Mutational analysis of a minibinder against a DUF951 domain-containing protein

The target is a DUF951 domain-containing protein from Chloroflexota.

Target sequence: MQPMQFEIGDRLRLRKKHPCGNFDWEVVRLGADIGLRCEKCGRRILLPRSEVERRVKQVLPRLPQAETDPFDEE

Starting binder sequence: GELDIDFDALSPDEIASVRQYDEEDRGWLALEDLLEEKIKKIKSKEDRKKFIRKFIKFIRKYFGFWSPDFLDMVIKFLEEEYLN

Co-folded model of the target and the binder:
């Protein structure tokens, strides 16, 4: 069952702005709950997959060099 | 009354639904959903500002257990988004 596919490193724009002013989150944890990290301030949340799907406005392109080509820390 | 003023921001059930989250960042997402639902019903810009000022006092009262840095960030966010 894969109604929504998330991978570590995916980037999601949520409908609502984080209090730090940013909309964009990186997926940093997978499972029954999805871990998201705010790309501006670094704060993290865990949300059920259904809540992530309800809140996502746009799935953003992954950062190709951060995903597959070790450049720094990987 | 005092209870009616603070209570009009959220009902006890709504407060409990936000407080169920141990992590403040997740609690804020639930609280923000409720805020937006309520503020959409307020047509006057001036009444929205009055509501937001009350809502900020409400957050300090009922979610003062959030970390000071996070609480401050949320309050500044509300001021910038709705009071400026």
């Amino acid at each position: 069952m894969q109604p929504m596919q998330f991978e570590i490193g995916d980037r999601l724009r949520l409908r609502k702005k984080h209090p730090c002013g940013n909309f964009d989150w990186e997926v940093v944890r997978l499972g029954a709950d999805i871990g998201l990290r705010c790309e501006k301030c670094g704060r993290r949340i865990l949300l059920p997959r259904s809540e992530v799907e309800r809140r996502v406005k746009q799935v953003l392109p992954r950062l190709p060099q951060a995903e597959t080509d070790p450049f720094d820390e990987e | 009354g005092e209870l009616d003023i603070d209570f009009d921001a959220l009902s006890p059930d709504e407060i409990a639904s936000v407080r169920q989250y141990d992590e403040e960042d997740r609690g804020w997402l639930a609280l923000e959903d409720l805020l937006e639902e309520k503020i959409k019903k307020i047509k006057s810009k001036e009444d929205r500002k009055k509501f937001i000022r009350k809502f900020i006092k409400f957050i300090r009262k009922y979610f003062g257990f959030w970390s000071p840095d996070f609480l401050d960030m949320v309050i500044k966010f509300l001021e910038e988004e709705y009071l400026n």

All structures and effects on binding are computed rather than measured, and may be mistaken.

Trial 1 introduces E24Q and E32K in binder helix 1 and ranks far worse than the starting design. Originally, Glu24 forms a salt bridge with target Arg43 and Glu32 lies against target Lys16. The variant cannot be placed reliably, plausibly because removing one negative charge and reversing another suits these basic partners poorly.

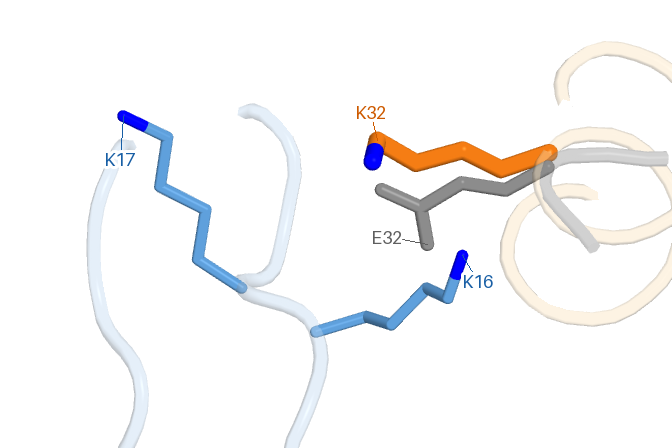
E32K is shown near target Lys16 and Lys17, with the old side chain gray, the new one orange and target residues blue. Throughout, dashed lines are the polar contacts of just the one model drawn; only those that persist from model to model count as bonds in the text.

Trial 2 combines D25L in helix 1 with F70E in helix 3, for a large predicted loss. The parent's Asp25 pairs with target Arg43 and touches target Ile45, while binder Phe70 rests against the same arginine. No dependable pose emerges; losing either the charge or the aromatic surface could be responsible.

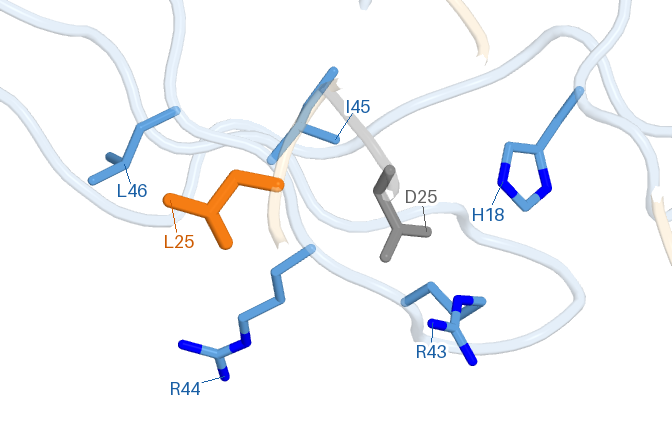
D25L is overlaid on the parent's pose near target His18, Arg43 and Ile45.

In trial 3, the loop mutations E2P and D8K rank better. Neither position contacts the target consistently before or after, so the contacts do not explain the gain. Both mutations are carried forward.

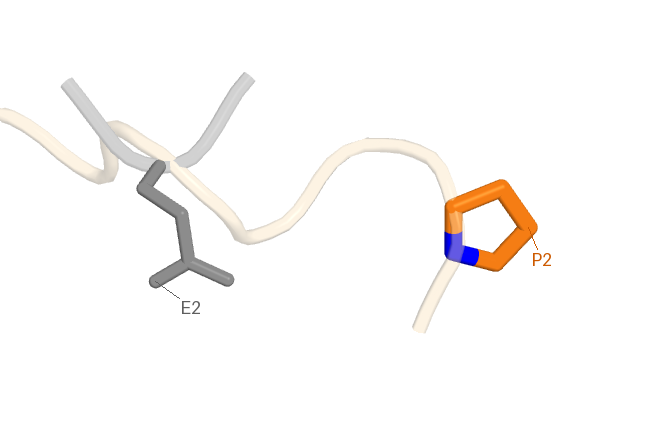
E2P is shown with the old binder overlaid on the new pose and no target residue nearby.

Trial 4 makes D25E and E36D in helix 1, and the modelled interface improves. Glu25 keeps the contacts with target Arg43 and Ile45 and adds a hydrogen bond to target His18, probably through its longer reach. The shorter Asp36 retains its salt bridge to target Lys16 but loses the packing. Binder Arg26 and Leu29 now meet target Ile45, while binder Asp33 loses its bridge to target Lys16. This variant becomes the parent.

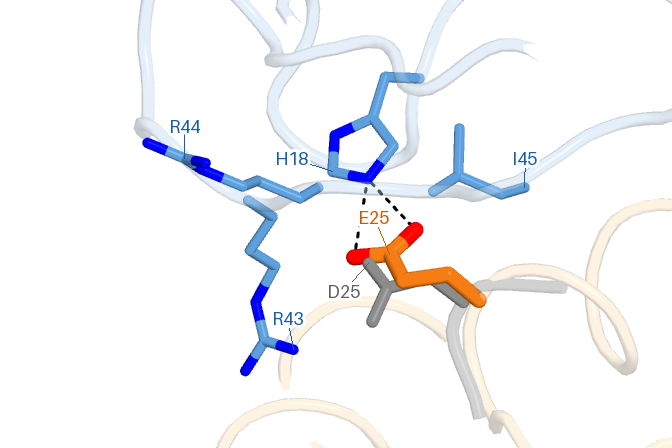
D25E is shown beside target His18, Arg43 and Ile45.

Trial 5 brings W28D and E32W into helix 1, and the predicted effect is strongly negative. The parent's Trp28 lies against target Pro19, a typically favorable pairing of rings, and its Glu32 against target Lys16. The variant has no reliable pose, suggesting that the aromatic and acidic groups cannot trade places.

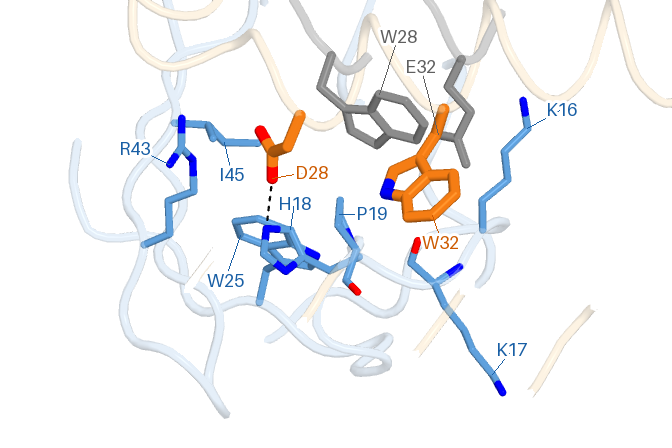
W28D and E32W are shown near target Lys16 and Pro19.

Trial 6 pairs D6E in a loop with Y21Q in helix 1 and yields a predicted gain. Residue 6 remains without steady contact. Tyr21 also had none, but Gln21 touches target Arg43 and hydrogen-bonds to the backbone of target Arg44. The pose shifts: binder Val18 meets target Arg44, and binder Asp22 bonds to the backbone of target Leu46. Binder Arg26 leaves target Leu47 and the like-charged Arg55. New hydrogen bonds and reduced repulsion may both contribute, and both mutations are kept.

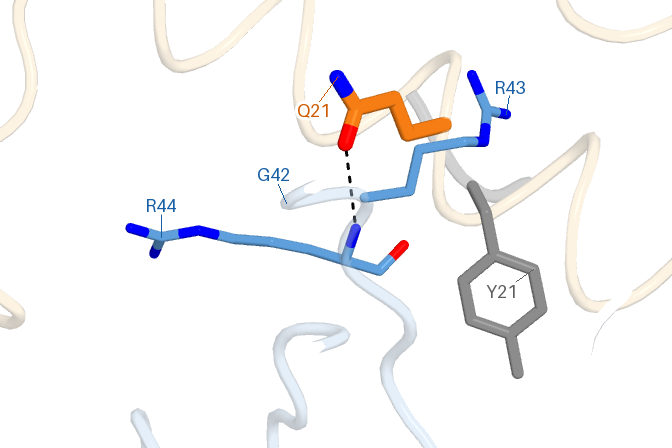
Y21Q is shown near target Arg43 and Arg44, with the old binder overlaid on the new pose.

With D22E and E25L in helix 1, trial 7 ranks far worse. Glu22 touches target Ile45 and Leu46 but lacks the backbone hydrogen bond. Leu25 contacts target His18, Trp25 and Ile45, giving up the hydrogen bond and salt bridge of Glu25. Packing apparently cannot replace these polar interactions.

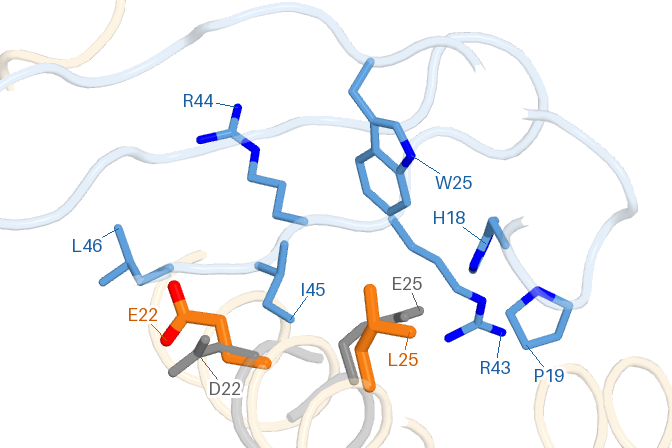
D22E and E25L are shown with target His18, Trp25, Arg43, Ile45 and Leu46.

Trial 8 tests D22Y and E32S in helix 1, with essentially no predicted change. Tyr22 trades the backbone hydrogen bond for broader contact across target Arg44, Ile45 and Leu46. Ser32 hydrogen-bonds to target Lys16, which also gains contacts with binder Leu29 and Asp33. These exchanges may cancel out, and the parent is retained.

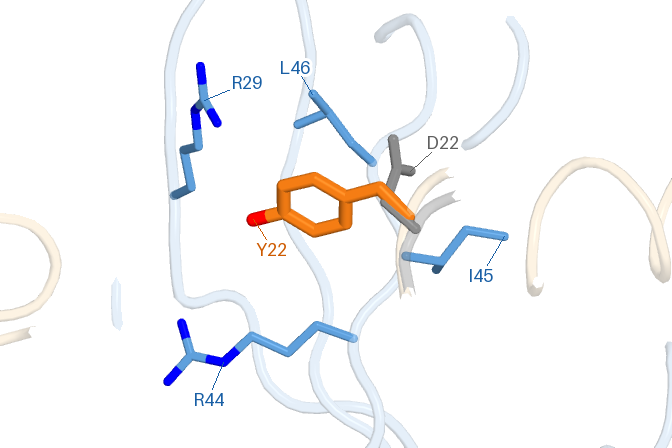
D22Y is shown beside target Arg44, Ile45 and Leu46.

Trial 9, with L34G in helix 1 and V74I in helix 3, ranks about level with the parent. Position 34 has no stable target contact in either form. Ile74 meets target Pro19 as valine does, consistent with a conservative exchange, and binder Met73 gains contact with target Cys41. Neither mutation is kept.

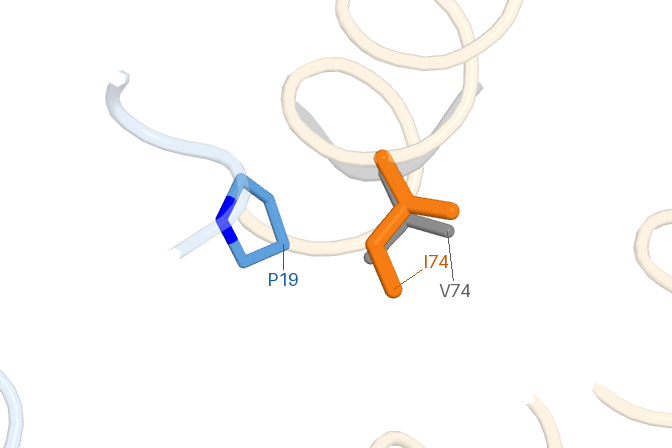
V74I is shown beside target Pro19.

In trial 10, E25N and L29F in helix 1 are predicted to diminish binding. Asn25 keeps the hydrogen bond to target His18 and adds one to the backbone of target Arg44, but cannot form the salt bridge. Phe29 adds target Leu14 and Trp25 to the contacts leucine makes with target Ile45, Leu47 and Arg55, and binder Asp22 also gains contacts. The lost charge may outweigh these additions, or the larger ring may fit less well.

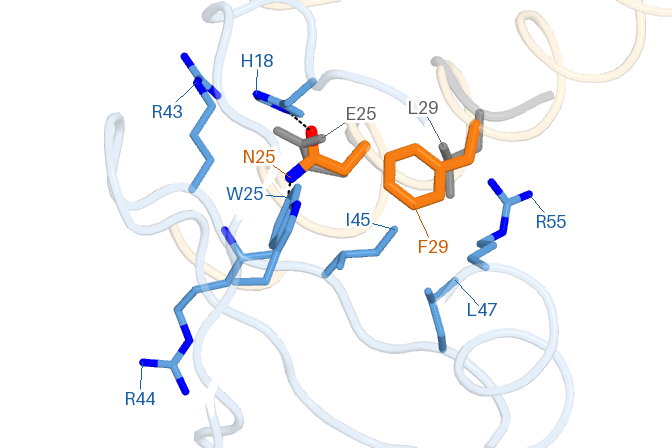
E25N and L29F are shown among target His18, Trp25, Arg43, Leu47 and Arg55.

Trial 11 combines L3E in a loop with V18I in helix 1, and the predicted effect is neutral. Residue 3 has no lasting target contact, and Ile18 meets target Arg44 as Val18 does, so the extra carbon seems to add little. The parent stands.

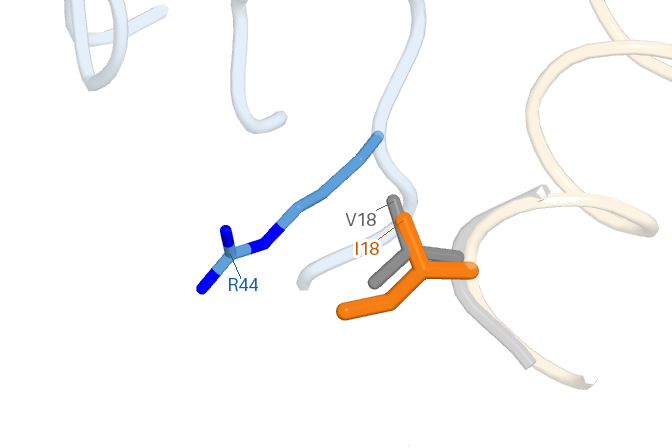
V18I is shown beside target Arg44.

Trial 12 makes D4A in a loop and E81Q in helix 3, leaving the ranking about the same. Position 4 stays outside the interface. Gln81 only grazes target Lys17, where Glu81 forms a salt bridge, which suggests that this bridge contributes little. The mutations are not adopted.

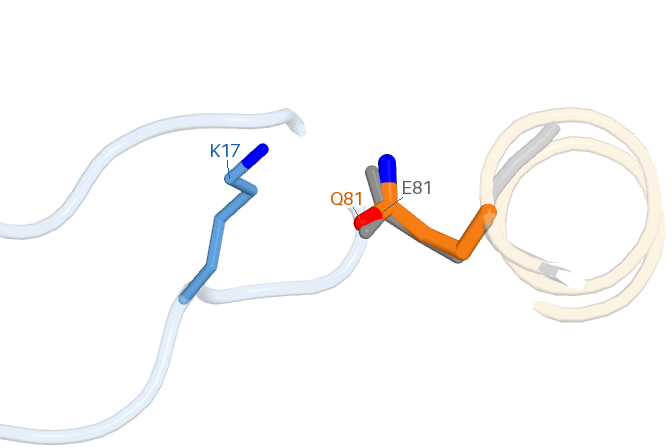
E81Q is shown near target Lys17.

Trial 13 introduces E25V and F70Y, and the modelled interface deteriorates sharply. Val25 touches target Arg43 and Ile45 without either polar interaction of glutamate. Tyr70 stays against target Arg43 and supplies its own hydrogen bond to target His18. Binder Arg26 bonds to the backbone of target Leu46, while binder Asp22 loses its packing there. The new bonds apparently do not compensate for Glu25.

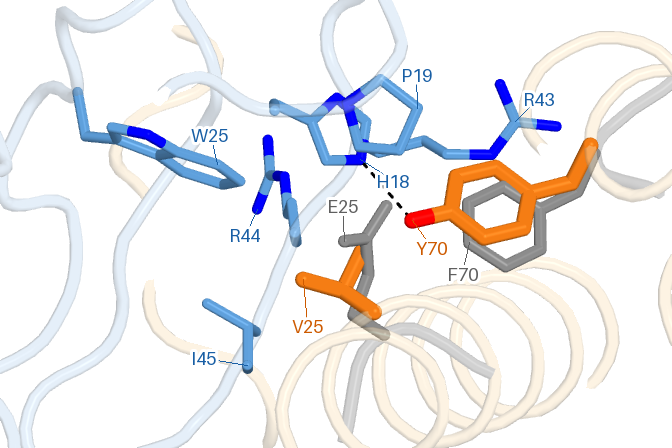
E25V and F70Y are shown with target His18, Arg43 and Ile45.

In trial 14, E25R and the loop mutation S67T give a large predicted loss. The parent's Ser67 only brushes target Arg43, whereas Glu25 pairs with it. The variant cannot be positioned with confidence, and repulsion between the two arginines is a likely reason.

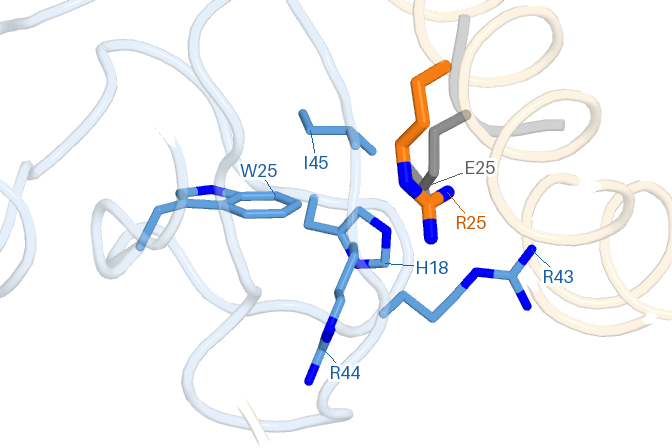
E25R is shown near target His18, Arg43 and Ile45.

Trial 15 pairs L10V in a loop with E81A in helix 3 and ranks much like the parent, which is retained. Val10 loses a marginal contact with target Arg44, and Ala81 loses the bridge to target Lys17, again implying that this ion pair is dispensable.

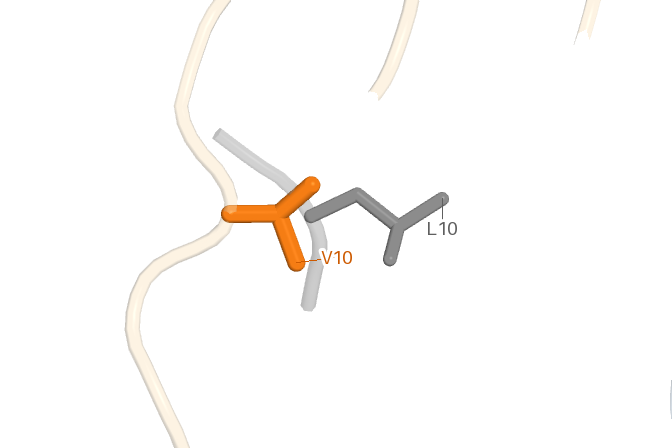
L10V is shown with the old binder overlaid on the new pose and no target residue nearby.

For E25A and E32D in trial 16, the predicted effect is strongly negative. Alanine cannot reproduce the bonds of Glu25 to target His18 and Arg43, and aspartate shortens the side chain that lies against target Lys16. No trustworthy pose is obtained, so the two effects remain unresolved.

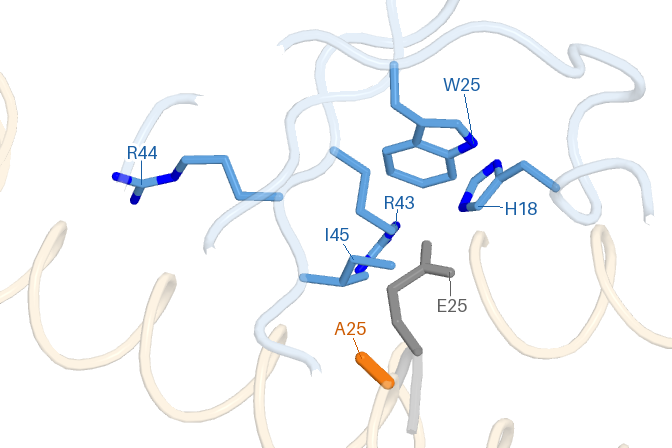
E25A is shown near target His18, Arg43 and Ile45.

Trial 17, with E25L and R26T, is predicted to diminish binding greatly. Both parent residues touch target Ile45, and Glu25 also bonds to target His18 and Arg43. The variant has no settled pose. The loss matches the other leucine trials at position 25, although Thr26 may contribute.

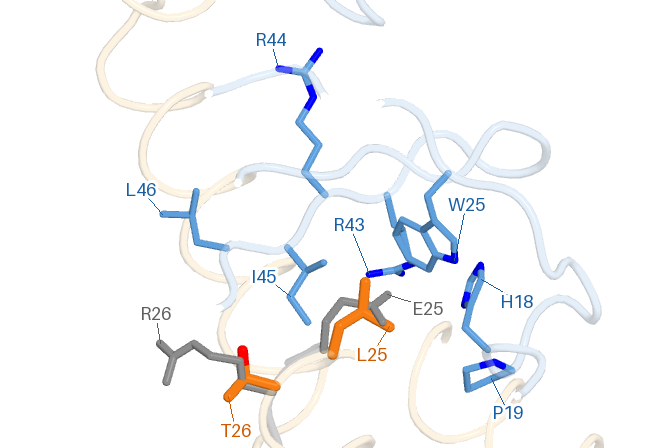
E25L and R26T are shown near target His18, Arg43, Ile45 and Leu46.

Trial 18 combines I5E in a loop with E32S in helix 1, without appreciable predicted gain or loss. Residue 5 makes no consistent contact. Ser32 stays against target Lys16 and adds hydrogen bonding, and binder Asp33 regains its bridge to that lysine. A small polar residue thus seems an adequate substitute here, but the parent is kept.

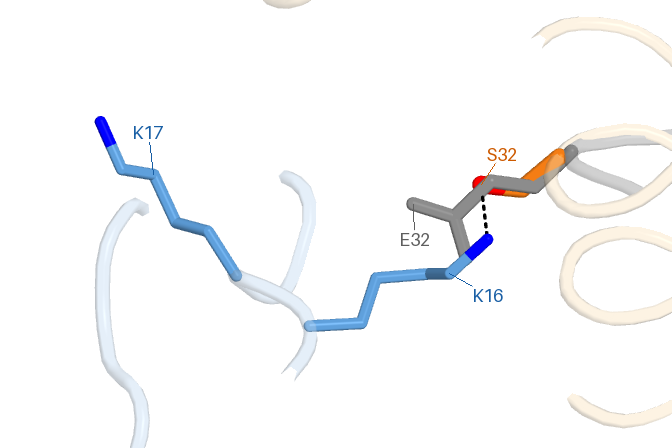
E32S is shown beside target Lys16 and Lys17.

Trial 19 makes E25R and E81S and ranks far worse. The mutations remove the acidic partners of target Arg43 and Lys17, and no reliable pose results. Because glutamine and alanine are tolerated at position 81, the charge reversal at position 25 is the likelier cause.

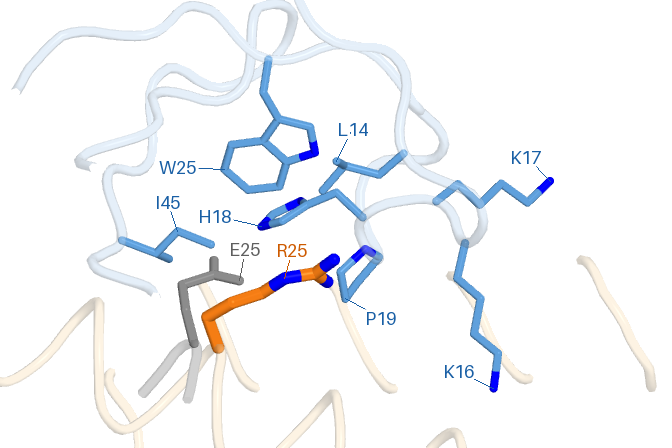
E25R is shown with target His18, Trp25 and Ile45.

The best design overall is that of trial 6, which carries E2P, D6E, D8K, Y21Q, D25E and E36D. It ranks far better than the start and has a confidently predicted interface.

Final binder sequence: GPLDIEFKALSPDEIASVRQQDEEERGWLALEDLLDEKIKKIKSKEDRKKFIRKFIKFIRKYFGFWSPDFLDMVIKFLEEEYLN

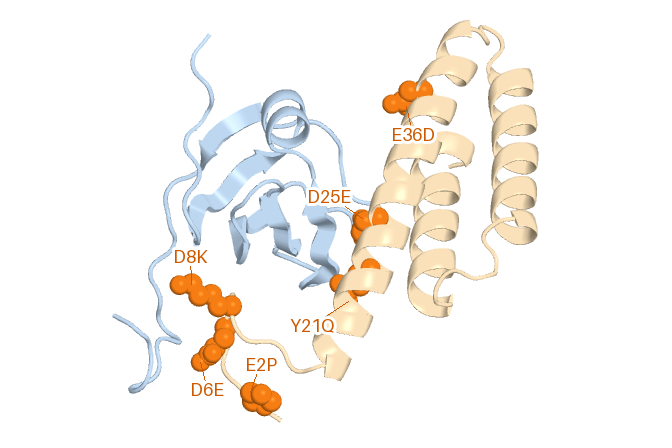
The final complex is shown with the target pale blue, the binder pale orange and side chains that differ from the start as orange spheres.

The predictions favor a binder whose helix 1 presents acidic side chains to this basic site. The clearest preference is for glutamate at position 25, which reaches both target Arg43 and His18 while resting against Ile45. Binder Glu24 also pairs with target Arg43, and binder Asp36 with target Lys16. Polar Gln21 and Asp22 bond to the target backbone at Arg44 and Leu46, although tyrosine at 22 is tolerated alongside E32S. Nonpolar contact comes from binder Leu29 against target Ile45 and Leu47, binder Phe70 against target Arg43, and binder Trp28, Met73, Val74 and Phe77 around target Pro19.

Binder positions 18 and 74 accept isoleucine, 32 accepts serine, and 81 needs no charge. The predictions disfavor neutral or basic residues at position 25, and the paired changes that strip negative charge from 24 and 32 or swap aromatic and acidic groups between 28 and 32. Since every trial changes two residues, these preferences for individual positions remain inferences.